Interviewer: The target is an AsnC/Lrp ligand binding domain-containing transcription regulator from unclassified Theionarchaea, possibly just one domain of it: MSFVSKCFENVHQILGIKVEPGTEDQIKKELKKAKEVAAVYTSLGEYDIIALLDIEDSKELTDFVVNKVRNLKGVIDTRTTLIKK

The starting design is a 66-residue minibinder: PSPELEEEGLEFARRLVEISKQIESSRERRELVEEILRMVNLPPRARRILERRLEIIRREIEAEDQ

A model of the two together, with the target as the first chain:
Amino acid sequence: MSFVSKCFENVHQILGIKVEPGTEDQIKKELKKAKEVAAVYTSLGEYDIIALLDIEDSKELTDFVVNKVRNLKGVIDTRTTLIKK
Amino acid sequence: PSPELEEEGLEFARRLVEISKQIESSRERRELVEEILRMVNLPPRARRILERRLEIIRREIEAEDQ
């Protein structure tokens, strides 16, 4: 099953995620399960994982990032880029 | 990079081009693409897709400023 088939017309945020070495695949797997995540990609730069998010409500965005993503084992840091449509 | 990583990068770059087209302001389109190029280290072919998109956006801004 692949989250790459999700519709991207409603992407509202791009989330950069820095993770501990060796945790990338497990974290990508967990992110792909979340309904808020439209797609997940590997990066080799400052951030290790890029997630495209479809969250319209700012409180829901904060909750997802703080209480879900940052609590995944191996996540070091996150950066949220808002898409101004 | 592996064939899978290279294809993943190409898919991301193409999708980011499409996302940028949803943004009404050309300056905000530029800011998004520039931010992504700084944040994401893409394989060369994928990176070139975004660099070409950025060139297009910059020309749009120049045309608007005339």

How does it sit on the target?

Designer: It has no reliably predicted placement, so I can't assign it any contacts. All the structures and changes in binding we discuss are computed, not measured.

Interviewer: What does the binder replacement pair Gln22Lys + Glu24Gln do?

Designer: Predicted binding is about the same, and the start remains the running best. The pair makes the end of helix 1 and the following loop more positive, but the binder's position stays uncertain.

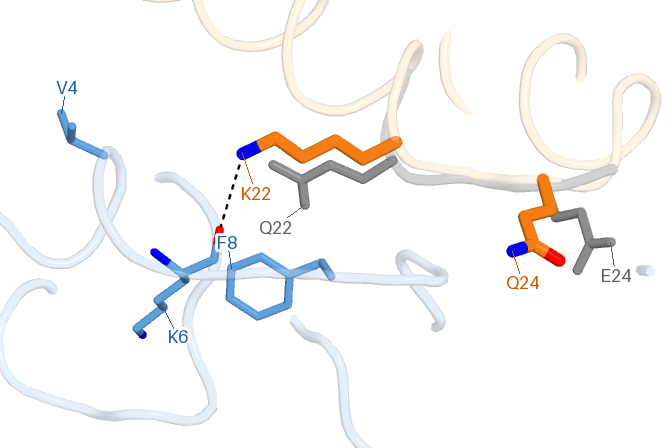
Gln22Lys + Glu24Gln near target Val4, Lys6 and Phe8, with the old binder laid onto the new pose, old side chains gray, new ones orange and target residues blue. These views use one predicted model apiece and draw its polar contacts as dashes; a bond that most other predictions lack is treated as absent in the text.

Interviewer: And Met39Asn, in helix 2?

Designer: Predicted binding is weaker. Asparagine is more polar and less suited to a helix than methionine, which may matter, but neither design offers dependable contacts to explain it.

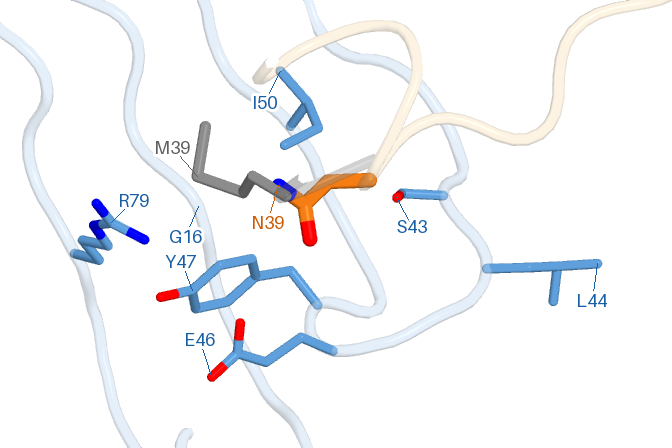
Met39Asn with target residues including Leu44, Tyr47 and Ile50.

Interviewer: What about Leu16Ile + Glu31Arg, in helices 1 and 2?

Designer: Predicted binding is much stronger, and this becomes the running best. The binder now has a defined placement, with Arg31 hydrogen bonding to the backbone of target Leu82 and Ile16 grazing target Ile14. Arginine can donate a hydrogen bond to a backbone carbonyl, as glutamate cannot. That may help, though the step doesn't separate the two replacements.

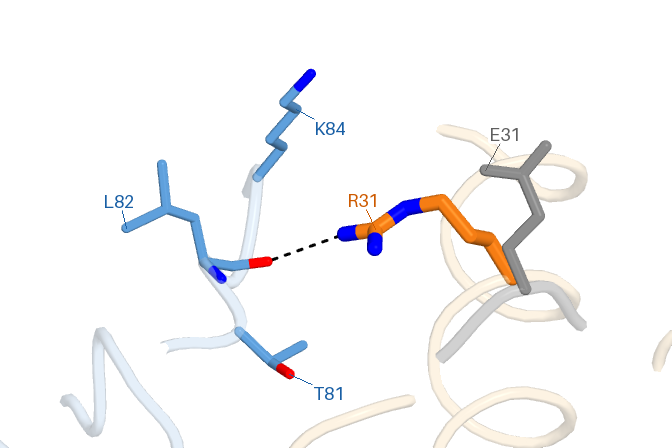
Glu31Arg with target Thr81, Leu82 and Lys84.

Interviewer: From there, how does Ile23Leu + Asn41Met fare?

Designer: It weakens predicted binding and is dropped. Both positions are in loops. Met41 rests against target Leu44, which asparagine only brushed, but Leu23 lies against target Lys85 where isoleucine met target Ile83. Binder Glu24 also loses its backbone hydrogen bond with that lysine, so a disturbed loop may outweigh the added packing.

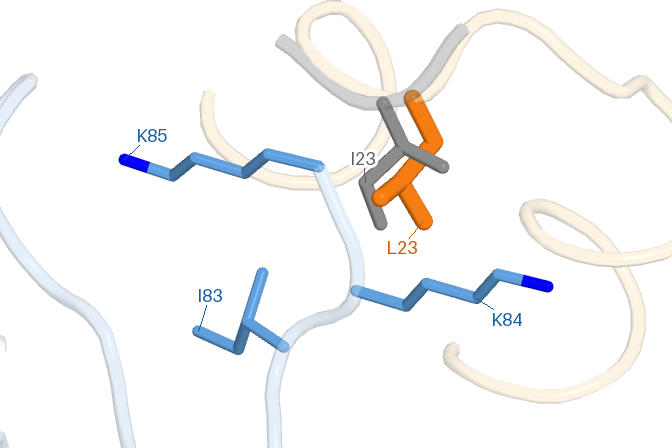
Ile23Leu with target Ile83, Lys84 and Lys85.

Interviewer: And Leu5Asn + Arg15Phe, both in helix 1?

Designer: Predicted binding is much weaker. Asn5 gives up leucine's packing against target Thr42. Phe15 keeps contact with target Leu52 and adds target Phe8 and Val11, but cannot make arginine's hydrogen bond to target Tyr41. Although binder Glu35 gains contact with target Thr81, binder Glu8 loses its salt bridge to target Lys28 and binder Ile19 leaves target Val11, suggesting that helix 1 sits less well.

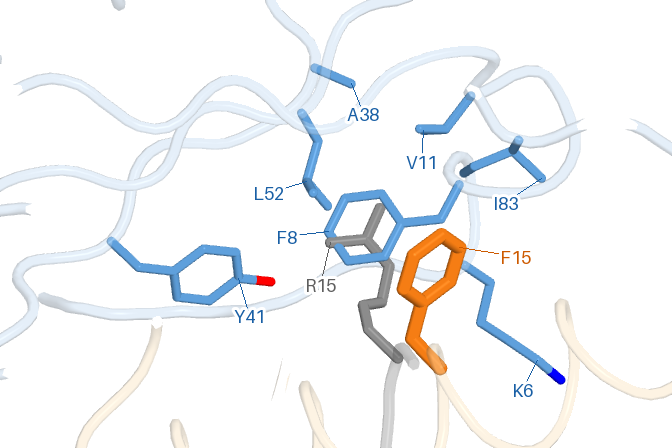
Arg15Phe with target residues including Phe8, Val11, Tyr41 and Leu52.

Interviewer: What happens with Glu8Phe + Phe12Tyr?

Designer: Much weaker predicted binding, with no clear placement. In helix 1, Glu8 pairs with target Lys28 and hydrogen bonds to the side chain and backbone of target Thr42. Phenylalanine can do none of that. Tyr12 also adds a hydroxyl where Phe12 meets target Tyr41 and Ile50, so either replacement could be costly.

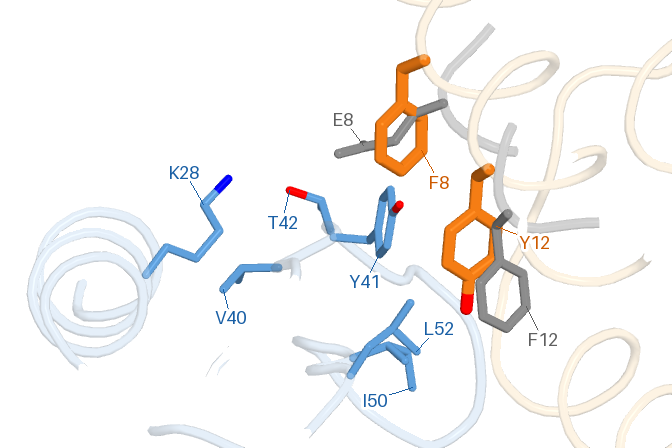
Glu8Phe + Phe12Tyr with target Lys28, Tyr41, Thr42 and Ile50.

Interviewer: And Asn41Glu alone?

Designer: Predicted binding is stronger, so Glu41 joins the running best. Asparagine only skimmed the target's Ser43, Leu44 and Gly45 loop, whereas glutamate settles against the latter two. No salt bridge appears, so its longer reach may be what helps.

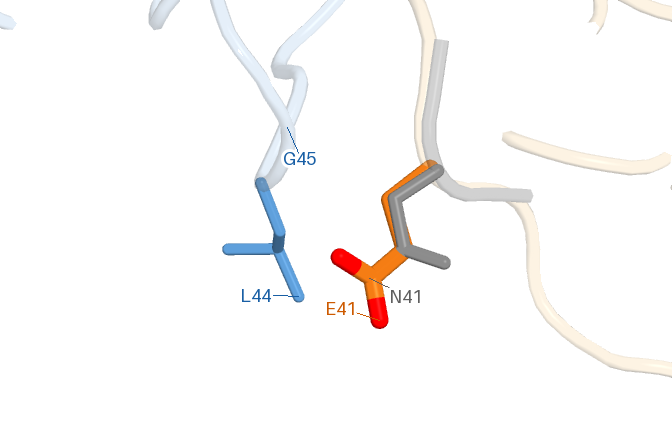
Asn41Glu with target Leu44 and Gly45.

Interviewer: How about Glu8Trp + Glu11Gln?

Designer: That leaves predicted binding much weaker and the placement uncertain. In helix 1, Glu11 had rested on target Tyr41, while Glu8 held target Lys28 and Thr42. Again an aromatic ring removes the charge needed for the salt bridge, a plausible cause, though Gln11 may contribute.

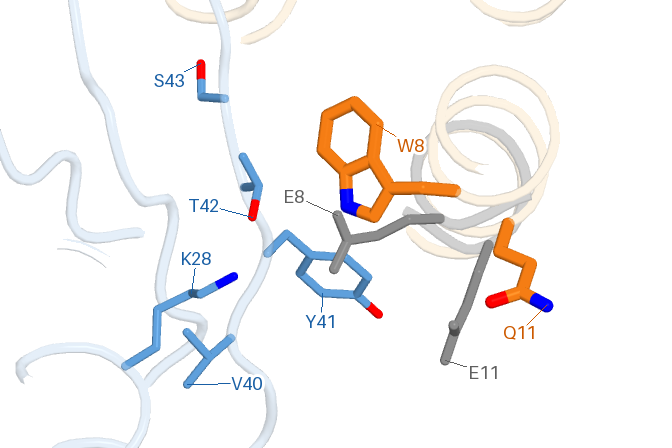
Glu8Trp + Glu11Gln with target Lys28, Tyr41 and Thr42.

Interviewer: And Glu11Tyr + Phe12Ile?

Designer: Predicted binding is much weaker here too, without a dependable pose. Both original residues lie against target Tyr41, and Phe12 also meets target Ile50. A bulky tyrosine beside an isoleucine, which branches close to the backbone, may fit that surface poorly.

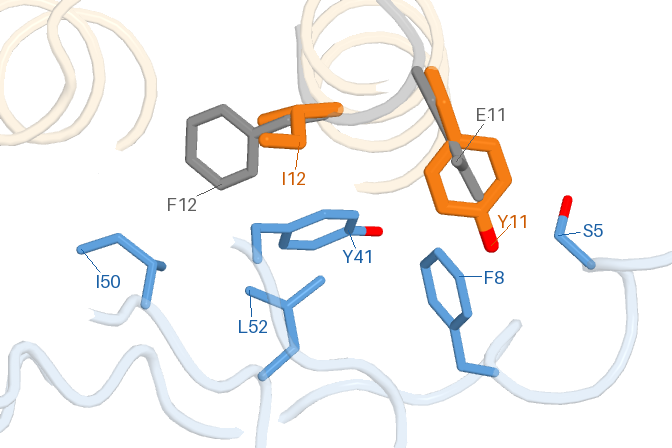
Glu11Tyr + Phe12Ile with target Tyr41, Ile50 and Leu52.

Interviewer: What does Arg15Phe + Met39Thr give?

Designer: Much weaker predicted binding, and the binder can't be placed reliably. In the running best, Arg15 lies against target Leu52 and Met39 against target Tyr47. Threonine may be too short to reach that ring, but both helices change at once, so the cause is unresolved.

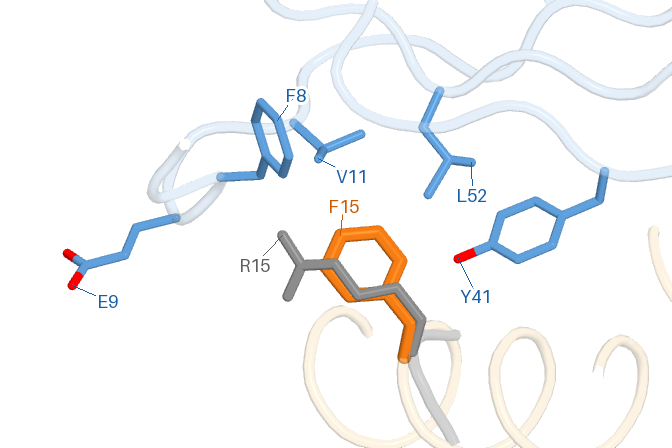
Arg15Phe, laid onto the earlier design's pose, with target Phe8, Tyr41 and Leu52.

Interviewer: And Leu32Phe + Met39Leu, in helix 2?

Designer: Predicted binding becomes much weaker, with the pose in doubt. Leu32 only grazes target Ile14, Thr81 and Ile83, yet that needn't mean a ring fits there. Leucine at 39 may also follow target Tyr47 less well than flexible methionine does. Staying hydrophobic isn't enough.

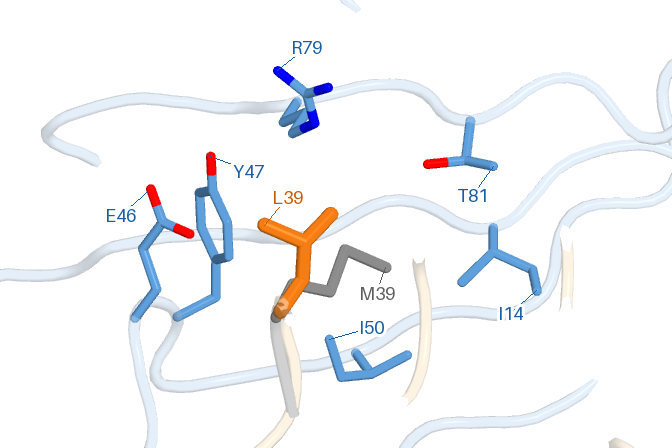
Met39Leu, laid onto the earlier design's pose, with target Ile14, Tyr47 and Ile50.

Interviewer: What about Glu11Asp + Phe12Leu?

Designer: This step makes predicted binding stronger, and both replacements are carried forward. Asp11 keeps the packing against target Tyr41 and adds a hydrogen bond to it. Leu12 meets target Tyr41 and Ile50 as phenylalanine did, so those contacts need no ring. The shorter acid may position its carboxylate better, though neither replacement is tested alone.

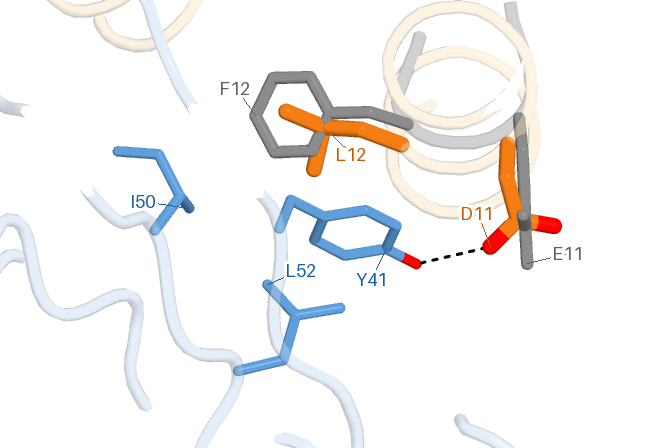
Glu11Asp + Phe12Leu with target Tyr41, Ile50 and Leu52.

Interviewer: And Leu12Val + Arg15Tyr?

Designer: Predicted binding is much weaker, and the placement becomes unclear. Valine may fall short of target Tyr41 and Ile50. Arg15 combines packing against target Phe8 and Leu52 with a hydrogen bond to target Tyr41, which a rigid tyrosine may struggle to reproduce.

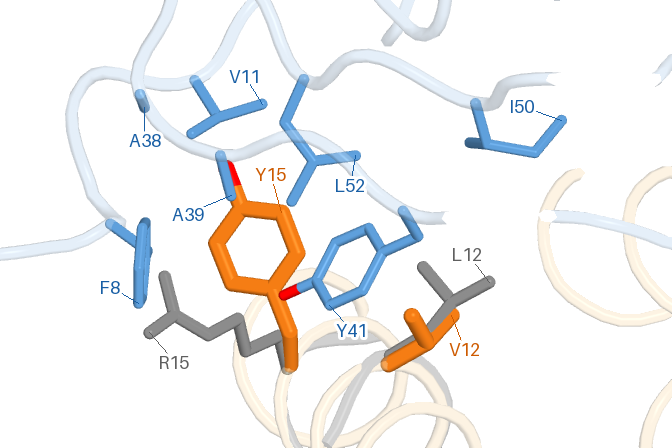
Leu12Val + Arg15Tyr, laid onto the earlier design's pose, with target Phe8, Tyr41, Ile50 and Leu52.

Interviewer: How does Leu12Lys + Glu41His do?

Designer: It gives much weaker predicted binding and no trustworthy pose. Lysine would bring a charge to the hydrophobic contact with target Tyr41 and Ile50. Histidine might also unsettle the loop where binder Glu41 rests on target Leu44 and shares a backbone hydrogen bond with it.

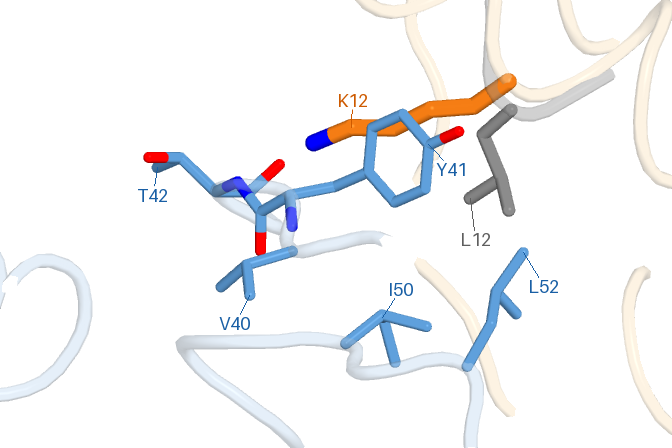
Leu12Lys, laid onto the earlier design's pose, with target Tyr41, Ile50 and Leu52.

Interviewer: And Asp11Glu + Leu32Ile?

Designer: Predicted binding is essentially unchanged, so the running best stands. Ile32 sits more fully against target Ile83, and binder Glu28 gains a hydrogen bond to the backbone of target Lys84. Meanwhile target Tyr41 loses its hydrogen bonds with binder positions 11 and 15 and its packing with binder Glu8. The gains and losses may cancel.

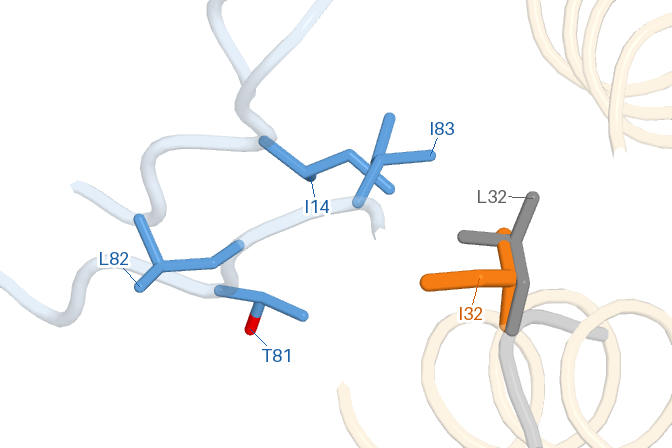
Leu32Ile with target Ile14, Thr81, Leu82 and Ile83.

Interviewer: What about Leu5Lys + Leu12Met?

Designer: Predicted binding is weaker. Met12 preserves the contacts with target Tyr41 and Ile50. Lys5, however, only brushes target Thr42, where leucine lay against both it and target Leu44, and binder Glu8 loses a hydrogen bond to that threonine. This points toward position 5 without isolating it.

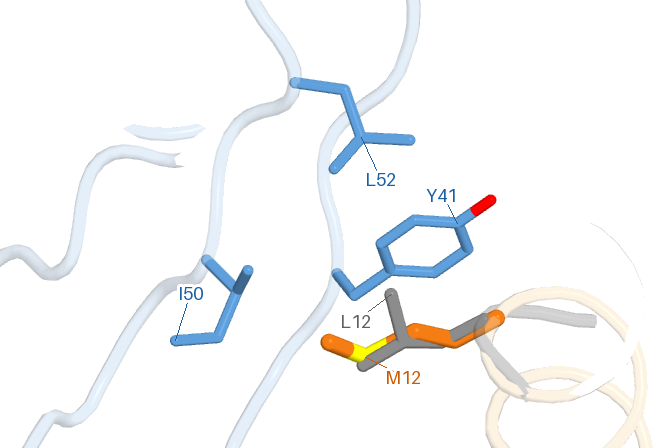
Leu12Met with target Tyr41, Ile50 and Leu52.

Interviewer: And Leu32Arg + Glu41Ser?

Designer: Predicted binding comes out much weaker. Arg32 gains a hydrogen bond to the backbone of target Leu82, and binder Met39 picks up target Ile14 and Leu15. But Ser41, though still against target Leu44, loses the backbone hydrogen bond. Binder Gln22 and Glu24 lose their hydrogen bonds to target Lys85, and binder Glu28 leaves target Lys84. The new contacts seem to come at the expense of both binder loops.

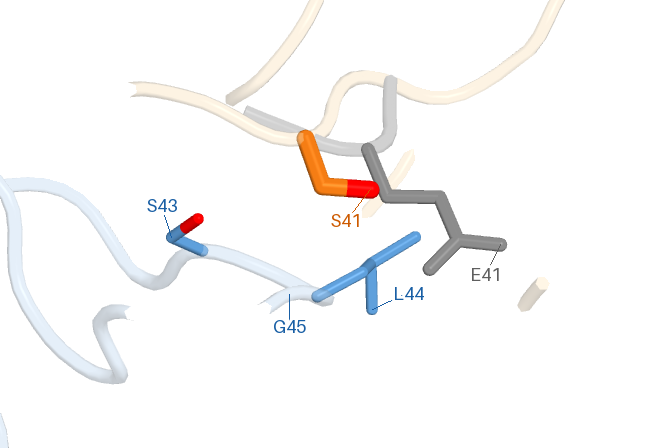
Glu41Ser with target Ser43, Leu44 and Gly45.

Interviewer: Which design is best overall?

Designer: The one carrying Glu11Asp + Phe12Leu + Leu16Ile + Glu31Arg + Asn41Glu. Its interface is confidently modelled, and its predicted binding is much stronger than the start's: PSPELEEEGLDLARRIVEISKQIESSRERRRLVEEILRMVELPPRARRILERRLEIIRREIEAEDQ

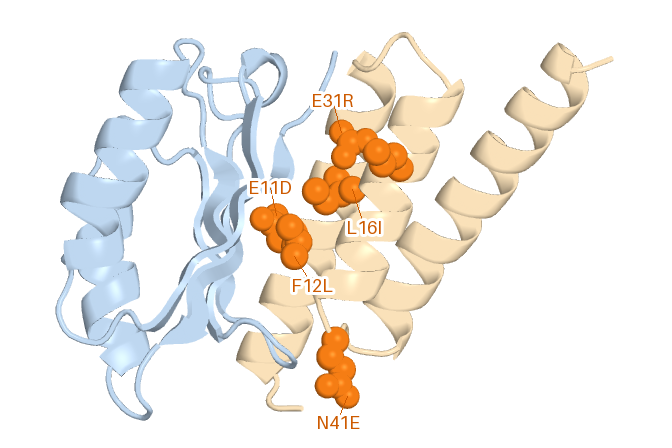
The whole final complex, with the target pale blue, the binder pale orange and side chains that differ from the start as orange spheres.

Interviewer: So what does this target want from a binder?

Designer: Along helix 1, the predictions favor surrounding target Tyr41 with a short acid at 11, a hydrophobic leucine at 12 and an arginine at 15 that both packs and hydrogen bonds. Beside them, they favor glutamate at 8 for target Lys28 and Thr42, and leucine at 5 for target Thr42 and Leu44.

In helix 2, the favored design has Arg31 reaching the backbone of target Leu82, Glu35 pairing with target Arg79, and Met39 against target Tyr47. In the loops, Ile23 meets target Ile83, while Glu24 and Glu41 make backbone hydrogen bonds with target Lys85 and Leu44, respectively.

The predictions disfavor variants with aromatics at 8 or 15, polar residues at 5, charged or beta-branched ones at 12, bulky ones at 32, or shorter ones at 39. Most of that evidence comes from paired replacements, so each warning is tentative. Overall, they favor adding contacts only where the existing salt bridges and backbone hydrogen bonds survive.